Researcher: The target is an immunoglobulin subtype domain-containing protein from Cyprininae, and the binder is a 71-residue minibinder.
Target: MVSIDSTILIMMKDELSVCFSSDEISVKVGEELKLDVLLTNTKKVVHQNKISKEWTVVWKRRGGVRSDRLIVRDGNLTINEFKARDAGTYRVLDFDDEILITMTVTGERSSVDV
Starting binder: DVKQKARKMAIKFEYKLRLFKISKSPKKRAAYSTVSSLLNEAERLIKQKGASDETIIKALLIVYTEMKKAQ

Predicted structure:
């Protein structure tokens, strides 16, 4: 007989995907963004440019930061001075290339002044 | 395998919970400690020999429910 345990976990996975499919993060342009996402299961972090829709690897374990926009500080993936081009979708992938979390980052109050 | 699937779910909860810590929502930030404790208990049960599948599923449902309340 099929147990309810596998069915319940499949249903929970679907609800979790809908409920937690993406988190929105707002950060003011020029301010620091810190992401505590470099846990032991993290293989790489990728960023999708909002305009080109291209995915680039911005951090990977044993290779480190692969972008001049980011540093690692005390285990946090950090952008010192957030710019509009840093906005977009960030994904954290595990060693099976499965998505651990998706984050949508937006910049607050883009200033047109110099 | 229920334990394997439960472990994968708990890992995803851990990443989501880290976003609670930095959230602009005071409700999510305030919930962090409680949800963190519930997740630690679920992870303990997943690793424990002899814990039933039903016990593990219930522990994960509690974590999920508390995270959902904070949204």
The structures, and every change in binding discussed here, are computed by a model; none of them has been measured.

Researcher: Take Y15W + L19F + K68E first. Which is predicted to bind the target more tightly, this variant or the reference?

Modeller: The reference, by a large predicted margin. In its helix 1, Y15 packs on target V37, L39, N41, V92, L100 and I101 and hydrogen-bonds to T42, while L19 packs on target D23, I101 and M103. K68, in helix 3, has only slight contact with target C19. The variant gives no reliable pose, so there are no new contacts to explain the loss. One possible reason is that the larger W and F rings don't fit where Y and L did, but the three mutations aren't separated. The reference stays as it is.

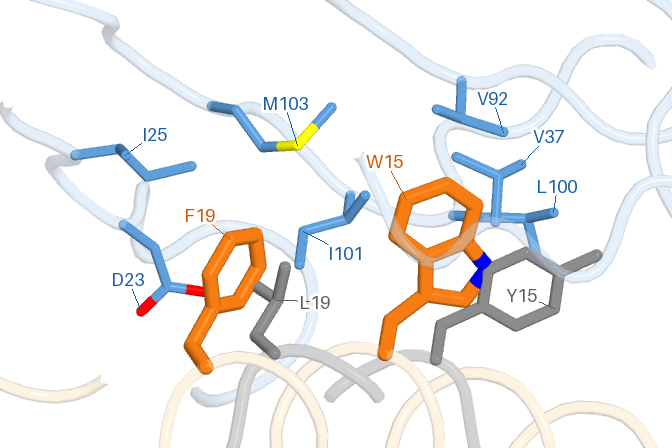
Y15W and L19F in close-up, with the old side chains gray, the new ones orange and the target's residues blue, among them V37, L100, I101 and M103. Only one of the repeated predictions is pictured each time, with dashes for its possible hydrogen bonds; the text counts only contacts that most of the models share.

Researcher: Next, I11L + R18Y, both in helix 1. Is this variant predicted to be the better binder?

Modeller: No, it is predicted to be far worse. In the reference, I11 packs on target N41, and R18 packs on target D36 and L39 while forming a salt bridge with D36. The model again finds no pose it can trust. Y18 has no positive charge to offer D36, which may be part of the problem, though I11L changes at the same time. The reference is kept.

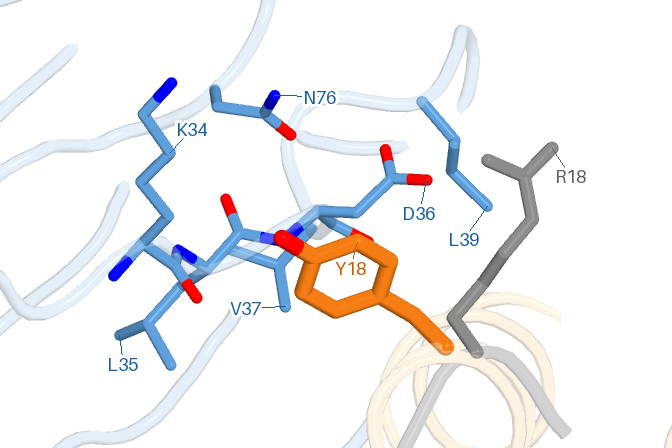
R18Y, with the variant laid onto the earlier design's pose, near target D36 and L39.

Researcher: V2F + Y64R changes one residue near the start of helix 1 and one in helix 3. Is it a stronger binder than the reference, or a weaker one?

Modeller: Neither; the prediction is roughly equal binding. F2 packs on target L9, just as V2 did. Y64 packs on target E15, L16 and F20 and hydrogen-bonds to E15. R64 gives up L16 and F20, but forms a salt bridge with E15 and a hydrogen bond to its backbone. I57 also loses its contact with target D5. The likely reading is that R64's charge attraction to E15 makes up for the lost packing. With no gain, the reference carries on unchanged.

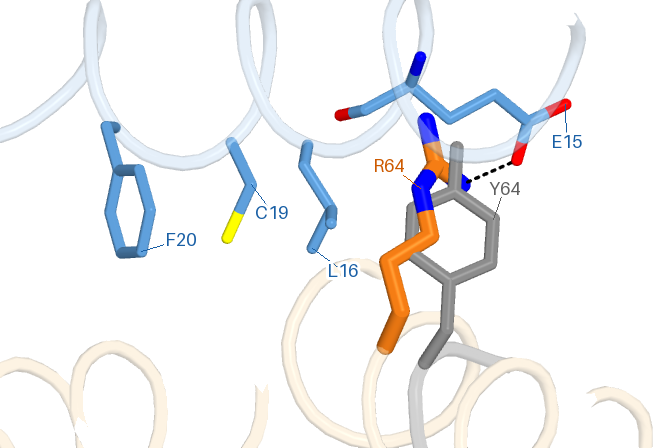
Y64R beside target E15, L16 and F20.

Researcher: Does I11L + K12Y + I57K make this a weaker binder of the target?

Modeller: Yes, weaker by prediction. L11 keeps target N41 and adds L100. Y12 packs on target L16 and F20, where K12 had only light contact with I99 and L100. The clearest loss is in helix 3: I57 packs on target D5, I8 and L9, but K57 keeps only D5. V2 also loses target L9. A charged K is probably a poor replacement for I beside the greasy I8 and L9, although the mutations were made together. The reference stands.

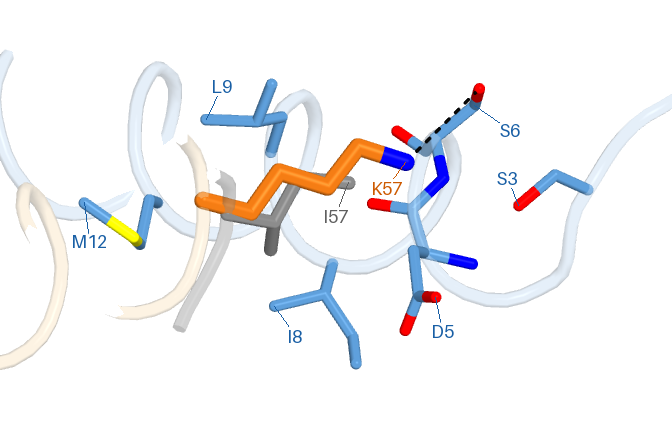
I57K facing target D5, I8 and L9.

Researcher: With K5F + Y15M in helix 1, would the binder hold the target more firmly?

Modeller: No, less firmly, according to the model. F5 does gain packing on target L9 and K13, which K5 hardly reached. M15 still packs on V37, L39, V92, L100 and I101, but loses N41 and both hydrogen bonds to T42, one to its side chain and one to its backbone. Elsewhere, V2 loses target L9, and I57 loses D5 and L9. M has no polar group that could replace Y's hydroxyl, but the losses are spread too widely to blame on that alone. Neither mutation is carried forward.

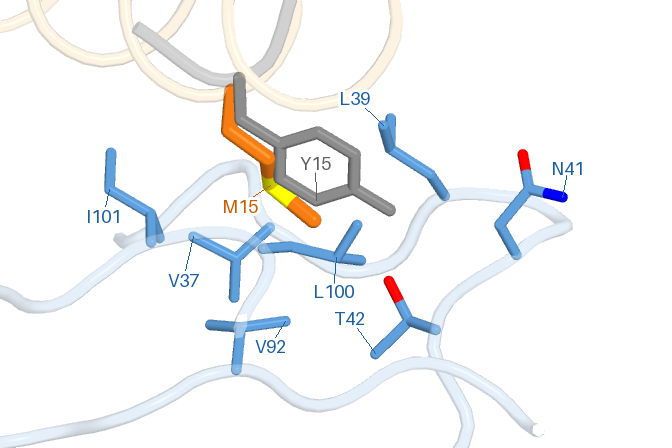
Y15M among target V37, L39, T42, L100 and I101.

Researcher: Compare V2F + K16R + K47N with the reference. Which is predicted to bind more tightly?

Modeller: Neither; they come out about level. F2 packs on target D5 as well as L9. K16 packs on target F20 and forms a salt bridge with D23; R16 keeps F20 and adds I101, but in this pose the bridge to D23 is gone. Position 47, in helix 2, has no steady contact with the target either way. M9 gains target L9 and Y64 gains M12, while I57 loses L9. Gains and losses seem to offset each other, and the reference remains.

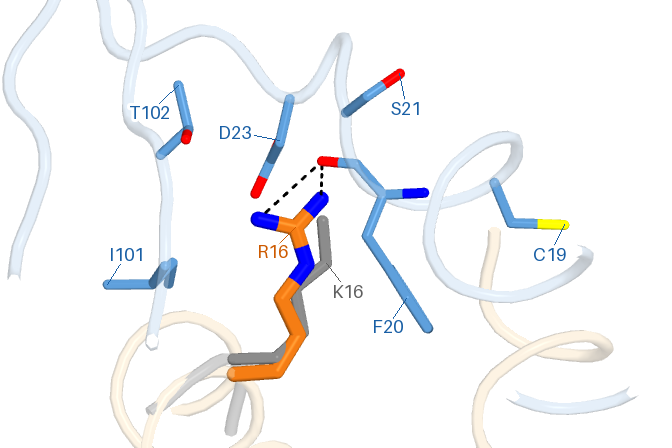
K16R near target F20, D23 and I101.

Researcher: K12M + K16Y removes two positive charges from helix 1. Is it predicted to be the better binder?

Modeller: No, it is predicted to be comparable. M12 packs on target K13, L16 and L100. Y16 gives up the salt bridge with D23, but packs on L16, F20 and I101 and hydrogen-bonds to the backbone of T102. K8 gains a salt bridge with target D94, while V2 loses L9 and L19 loses D23. A plausible inference is that added greasy contact pays for the lost charge pairing. The reference doesn't change.

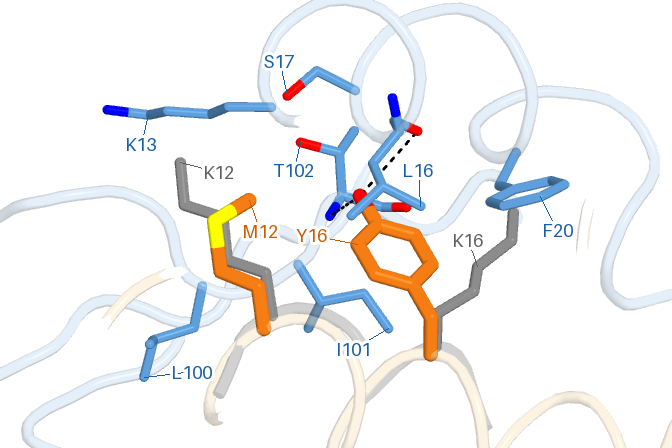
K12M and K16Y around target L16, F20, L100 and I101.

Researcher: Now E14Y + L19Y, also in helix 1. Stronger binder than the reference, or weaker?

Modeller: Weaker, the model predicts. Y14 packs on target L39, as E14 did. L19 packs on target D23, I101 and M103, whereas Y19 touches I25 and M103. The whole pose shifts: K8 gains salt bridges with D94 and D96, but V2 loses L9, Y15 loses its hydrogen bond to the T42 backbone and R18 loses L39. Y is bulkier and more polar than L, which may suit position 19 poorly, but the shift makes a single cause hard to name. The reference is retained.

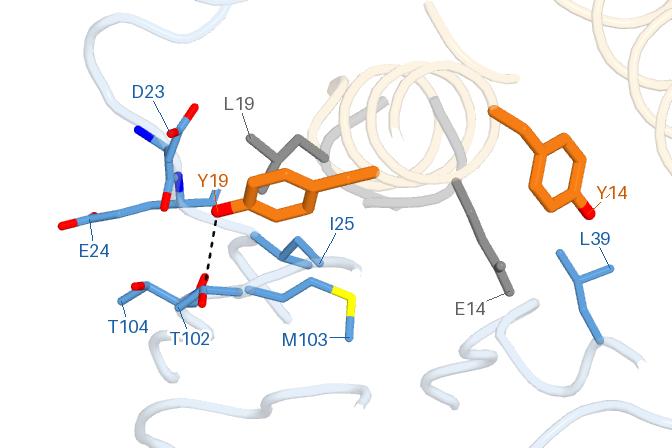
E14Y and L19Y, with the old binder laid onto the new pose, near target I25, L39 and M103.

Researcher: V2T + M9L + I11N changes three residues along helix 1. Does it make the binder weaker?

Modeller: Not weaker; it is predicted to be stronger. T2 keeps only slight contact with target S6 and L9, and L9 packs on target M12 and K13 but no longer on L16. N11 replaces I11's packing on target N41 with a hydrogen bond to it. K8, already bridged to target E98, adds D94 and D96, and K12 hydrogen-bonds to the backbone of I99. A polar N probably suits the polar N41 better than I does, though nothing here isolates that mutation. T2, L9 and N11 all carry forward in the new reference.

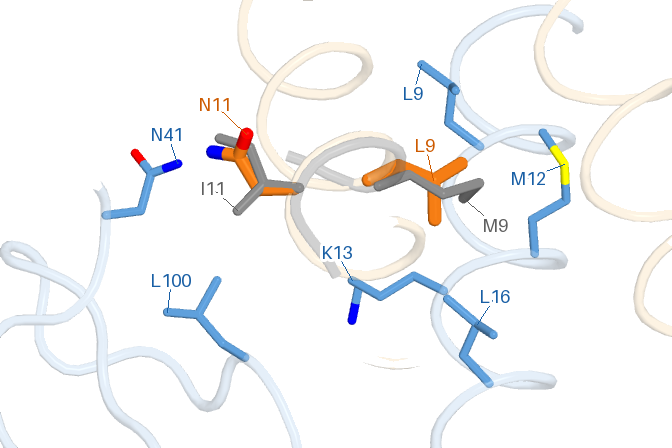
M9L and I11N beside target M12, K13, L16 and N41.

Researcher: On that new reference, would L9M + K12R + Y64R hold the target more firmly?

Modeller: No, far less firmly by prediction. In the reference, L9 packs on target M12 and K13. K12 packs on K13 and L100 and hydrogen-bonds to the I99 backbone, and Y64 packs on M12, E15 and F20. The variant has no dependable pose, so its contacts can't say what fails. Y64R was also in an earlier variant that came out level, so it is not clearly the culprit. The reference holds.

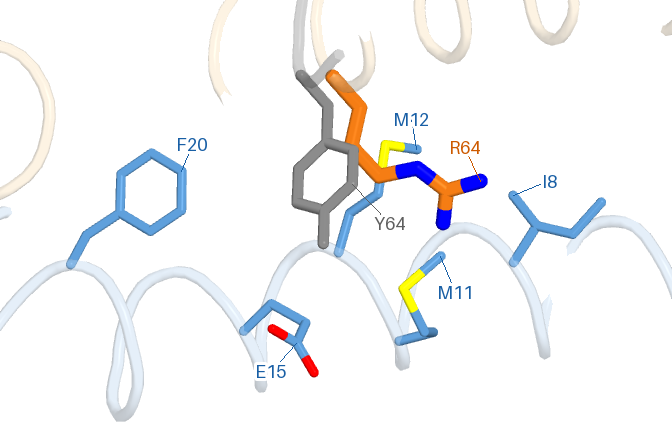
Y64R, with the variant laid onto the earlier design's pose, near target M12, E15 and F20.

Researcher: Compare K8Q + K16I + L61F with the reference. Which is predicted to bind more tightly?

Modeller: The reference, by a wide predicted margin. K8 forms salt bridges with target D94, D96 and E98; Q8 only grazes K13. I16 packs on target L16 and F20, but loses I101 and K16's hydrogen bond to the F20 backbone. In helix 3, F61 keeps M12 and loses I8. The likeliest reason is that uncharged Q can't pair with three acidic residues, but the other two mutations may contribute. None of them is kept.

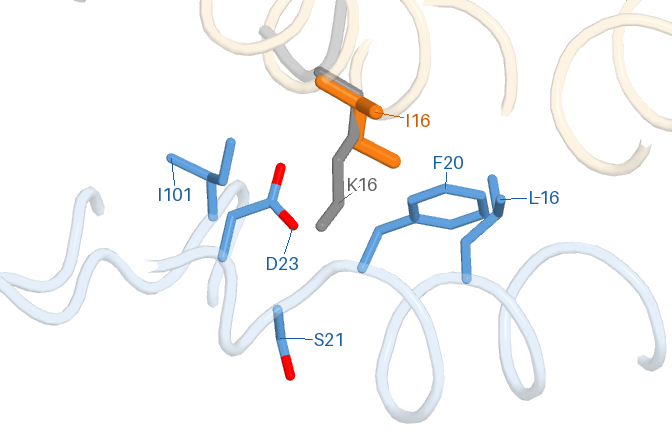
K16I near target L16, F20 and I101.

Researcher: F13W + L61F enlarges one side chain in helix 1 and one in helix 3. Is it predicted to be the better binder?

Modeller: No, it is predicted to be worse. W13 packs on target M12 as well as L16, the one residue F13 touched. F61 again keeps M12 but not I8. K8 loses its bridge to D94, and K12 its hydrogen bond to the I99 backbone. The extra ring area at position 13 doesn't appear to repay those polar losses. The reference is unchanged.

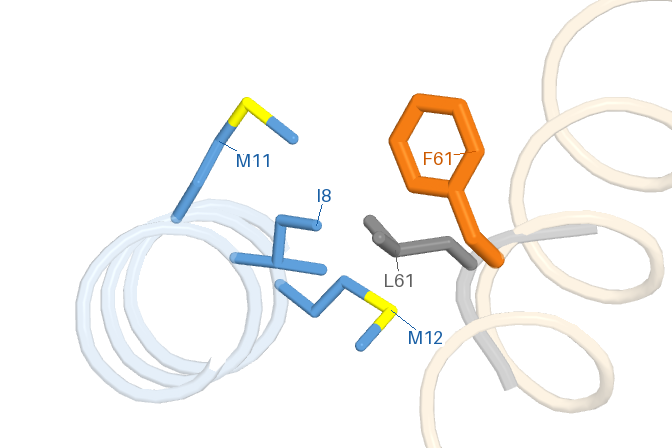
L61F beside target I8 and M12.

Researcher: And Y15L + E54Q: a stronger binder than the reference, or a weaker one?

Modeller: Neither; binding is predicted to be about equal. L15 keeps target V37, L39, V92, L100 and I101, but loses both hydrogen bonds to T42. Position 54, in helix 3, hardly meets target D5 with either residue. N11 gains packing on L39 and N41, K16 trades F20 for L16, and R18 loses L39. Greasy packing seems able to carry much of position 15's role, although Y15M came out weaker alongside K5F. The reference stays.

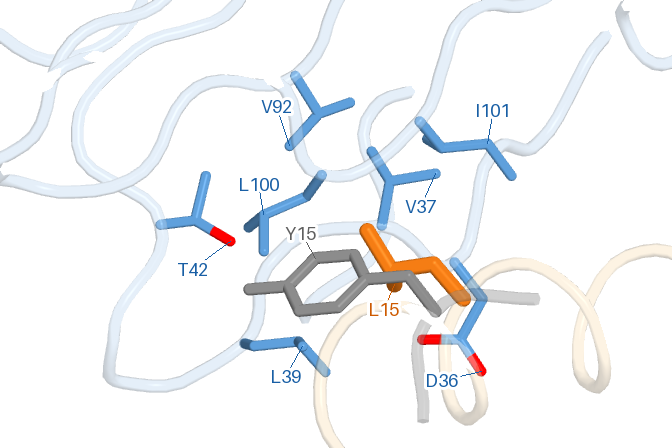
Y15L among target V37, L39, T42, L100 and I101.

Researcher: Does R18K + E54W make this a weaker binder of the target?

Modeller: Yes, and the predicted drop is large. R18 packs on target D36 and L39 and forms a salt bridge with D36, while E54 has little to do with the target. No convincing pose emerges, so the contacts leave the result unexplained. K18 would still be positively charged, so loss of charge can't be the reason at that position, and the bulky W54 may matter as much. Both mutations are dropped.

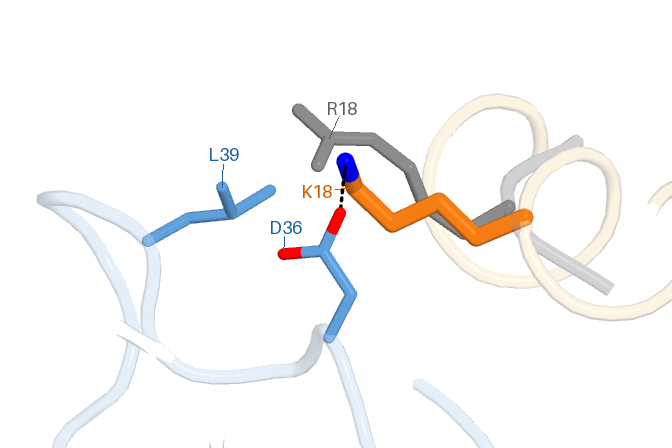
R18K facing target D36 and L39.

Researcher: With A6Y + K12L + F13L in helix 1, would the binder hold on more firmly?

Modeller: No, much less firmly, the model predicts. Y6 packs on target L9, as A6 did, and L13 packs on L16, as F13 did. L12 keeps L100 but loses K13 and the hydrogen bond to the I99 backbone, since its side chain has no polar group. That lost bond is the clearest difference, but it looks too small to explain so large a drop. The reference is kept.

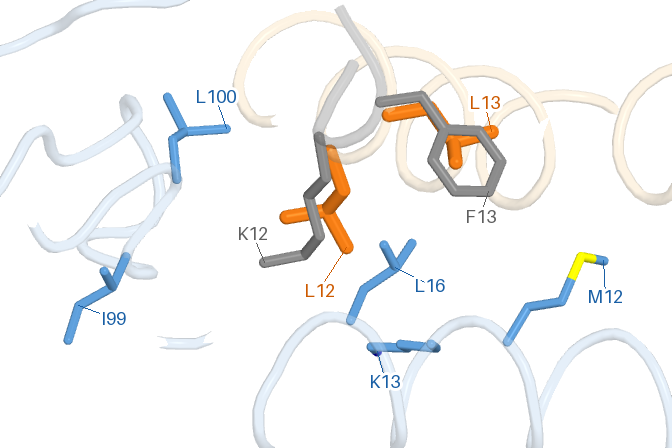
K12L and F13L near target K13, L16, I99 and L100.

Researcher: Compare L61V + Q71E with the reference. Which one is predicted to bind more tightly?

Modeller: The reference does, by prediction. V61 packs on target M12 but loses I8, perhaps because V is smaller than L. Q71, in the loop at the binder's end, packs on target F20, whereas E71 has no steady contact. K12 also loses its hydrogen bond to the I99 backbone, and F13 its packing on L16. The two mutations can't be told apart, and the reference remains.

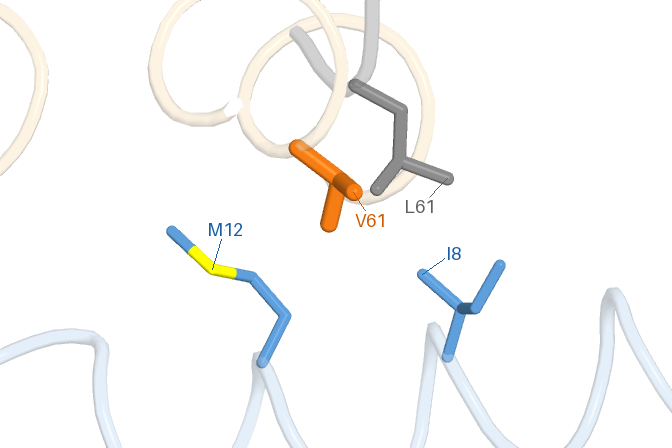
L61V beside target I8 and M12.

Researcher: K16R + K28V changes helix 1 and helix 2. Is it predicted to be the better binder?

Modeller: Yes, predicted better. R16 packs on target L16, F20 and I101, hydrogen-bonds to the L16 backbone and forms a salt bridge with D23. K28 held that D23 bridge before; V28 only brushes S21 and S22. Q71 gains hydrogen bonds to S21, and the binder's F20 packs on target S22, while L61 loses I8 and Y64 loses F20. R16 seems to take over the charge pairing while also adding packing, but K28V isn't tested apart from it. R16 and V28 join T2, L9 and N11 in the reference.

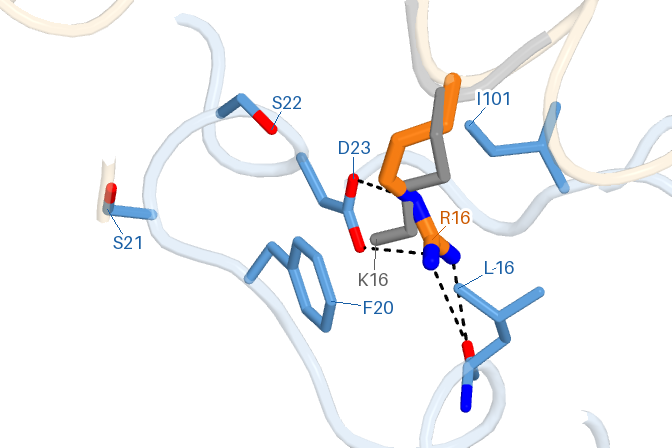
K16R near target L16, F20, D23 and I101.

Researcher: Which design ends up as the overall best?

Modeller: This last one, with V2T + M9L + I11N + K16R + K28V. It is predicted to bind far more strongly than the starting design.
Final binder: DTKQKARKLANKFEYRLRLFKISKSPKVRAAYSTVSSLLNEAERLIKQKGASDETIIKALLIVYTEMKKAQ

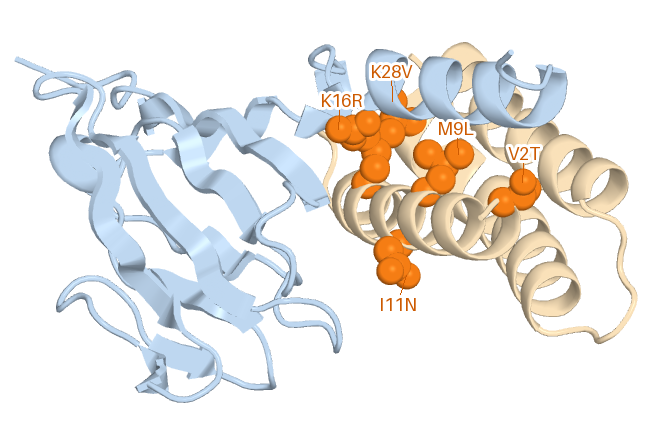
The whole final complex, with the target pale blue, the binder pale orange and the side chains that differ from the start shown as orange spheres.

Researcher: What does this target want from a binder?

Modeller: The predictions favor a helix 1 that combines greasy and charged side chains. Position 15 sits over target V37, L39, V92, L100 and I101 and needs a side chain that packs well. Y also reaches T42, but L comes out level, so those hydrogen bonds don't look essential. L19, near I101 and M103, and F13, on L16, are best left alone: each replacement tried there belongs to a weaker variant.

Charge matters around them. K8 faces the acidic D94, D96 and E98, and R18 faces D36. The variants that change them are all much weaker, though always with other mutations present. At position 16, R is favored when it reaches D23 as well as F20 and I101; K16R without that bridge was merely level. At position 11, N suits target N41, while I11L appears only in weaker variants.

In helix 3, I57 and L61 supply greasy contact to I8, L9 and M12. K at 57, and F or V at 61, all come in weaker variants. Position 64 is less settled, since R was level once and part of a failed variant once.

So the predictions favor keeping positive charge opposite the acidic residues and greasy side chains of the right size over the greasy ones. They caution against adding bulk just to gain contact, as F13W + L61F shows. Most mutations were tested in company, so these are leanings, not proofs.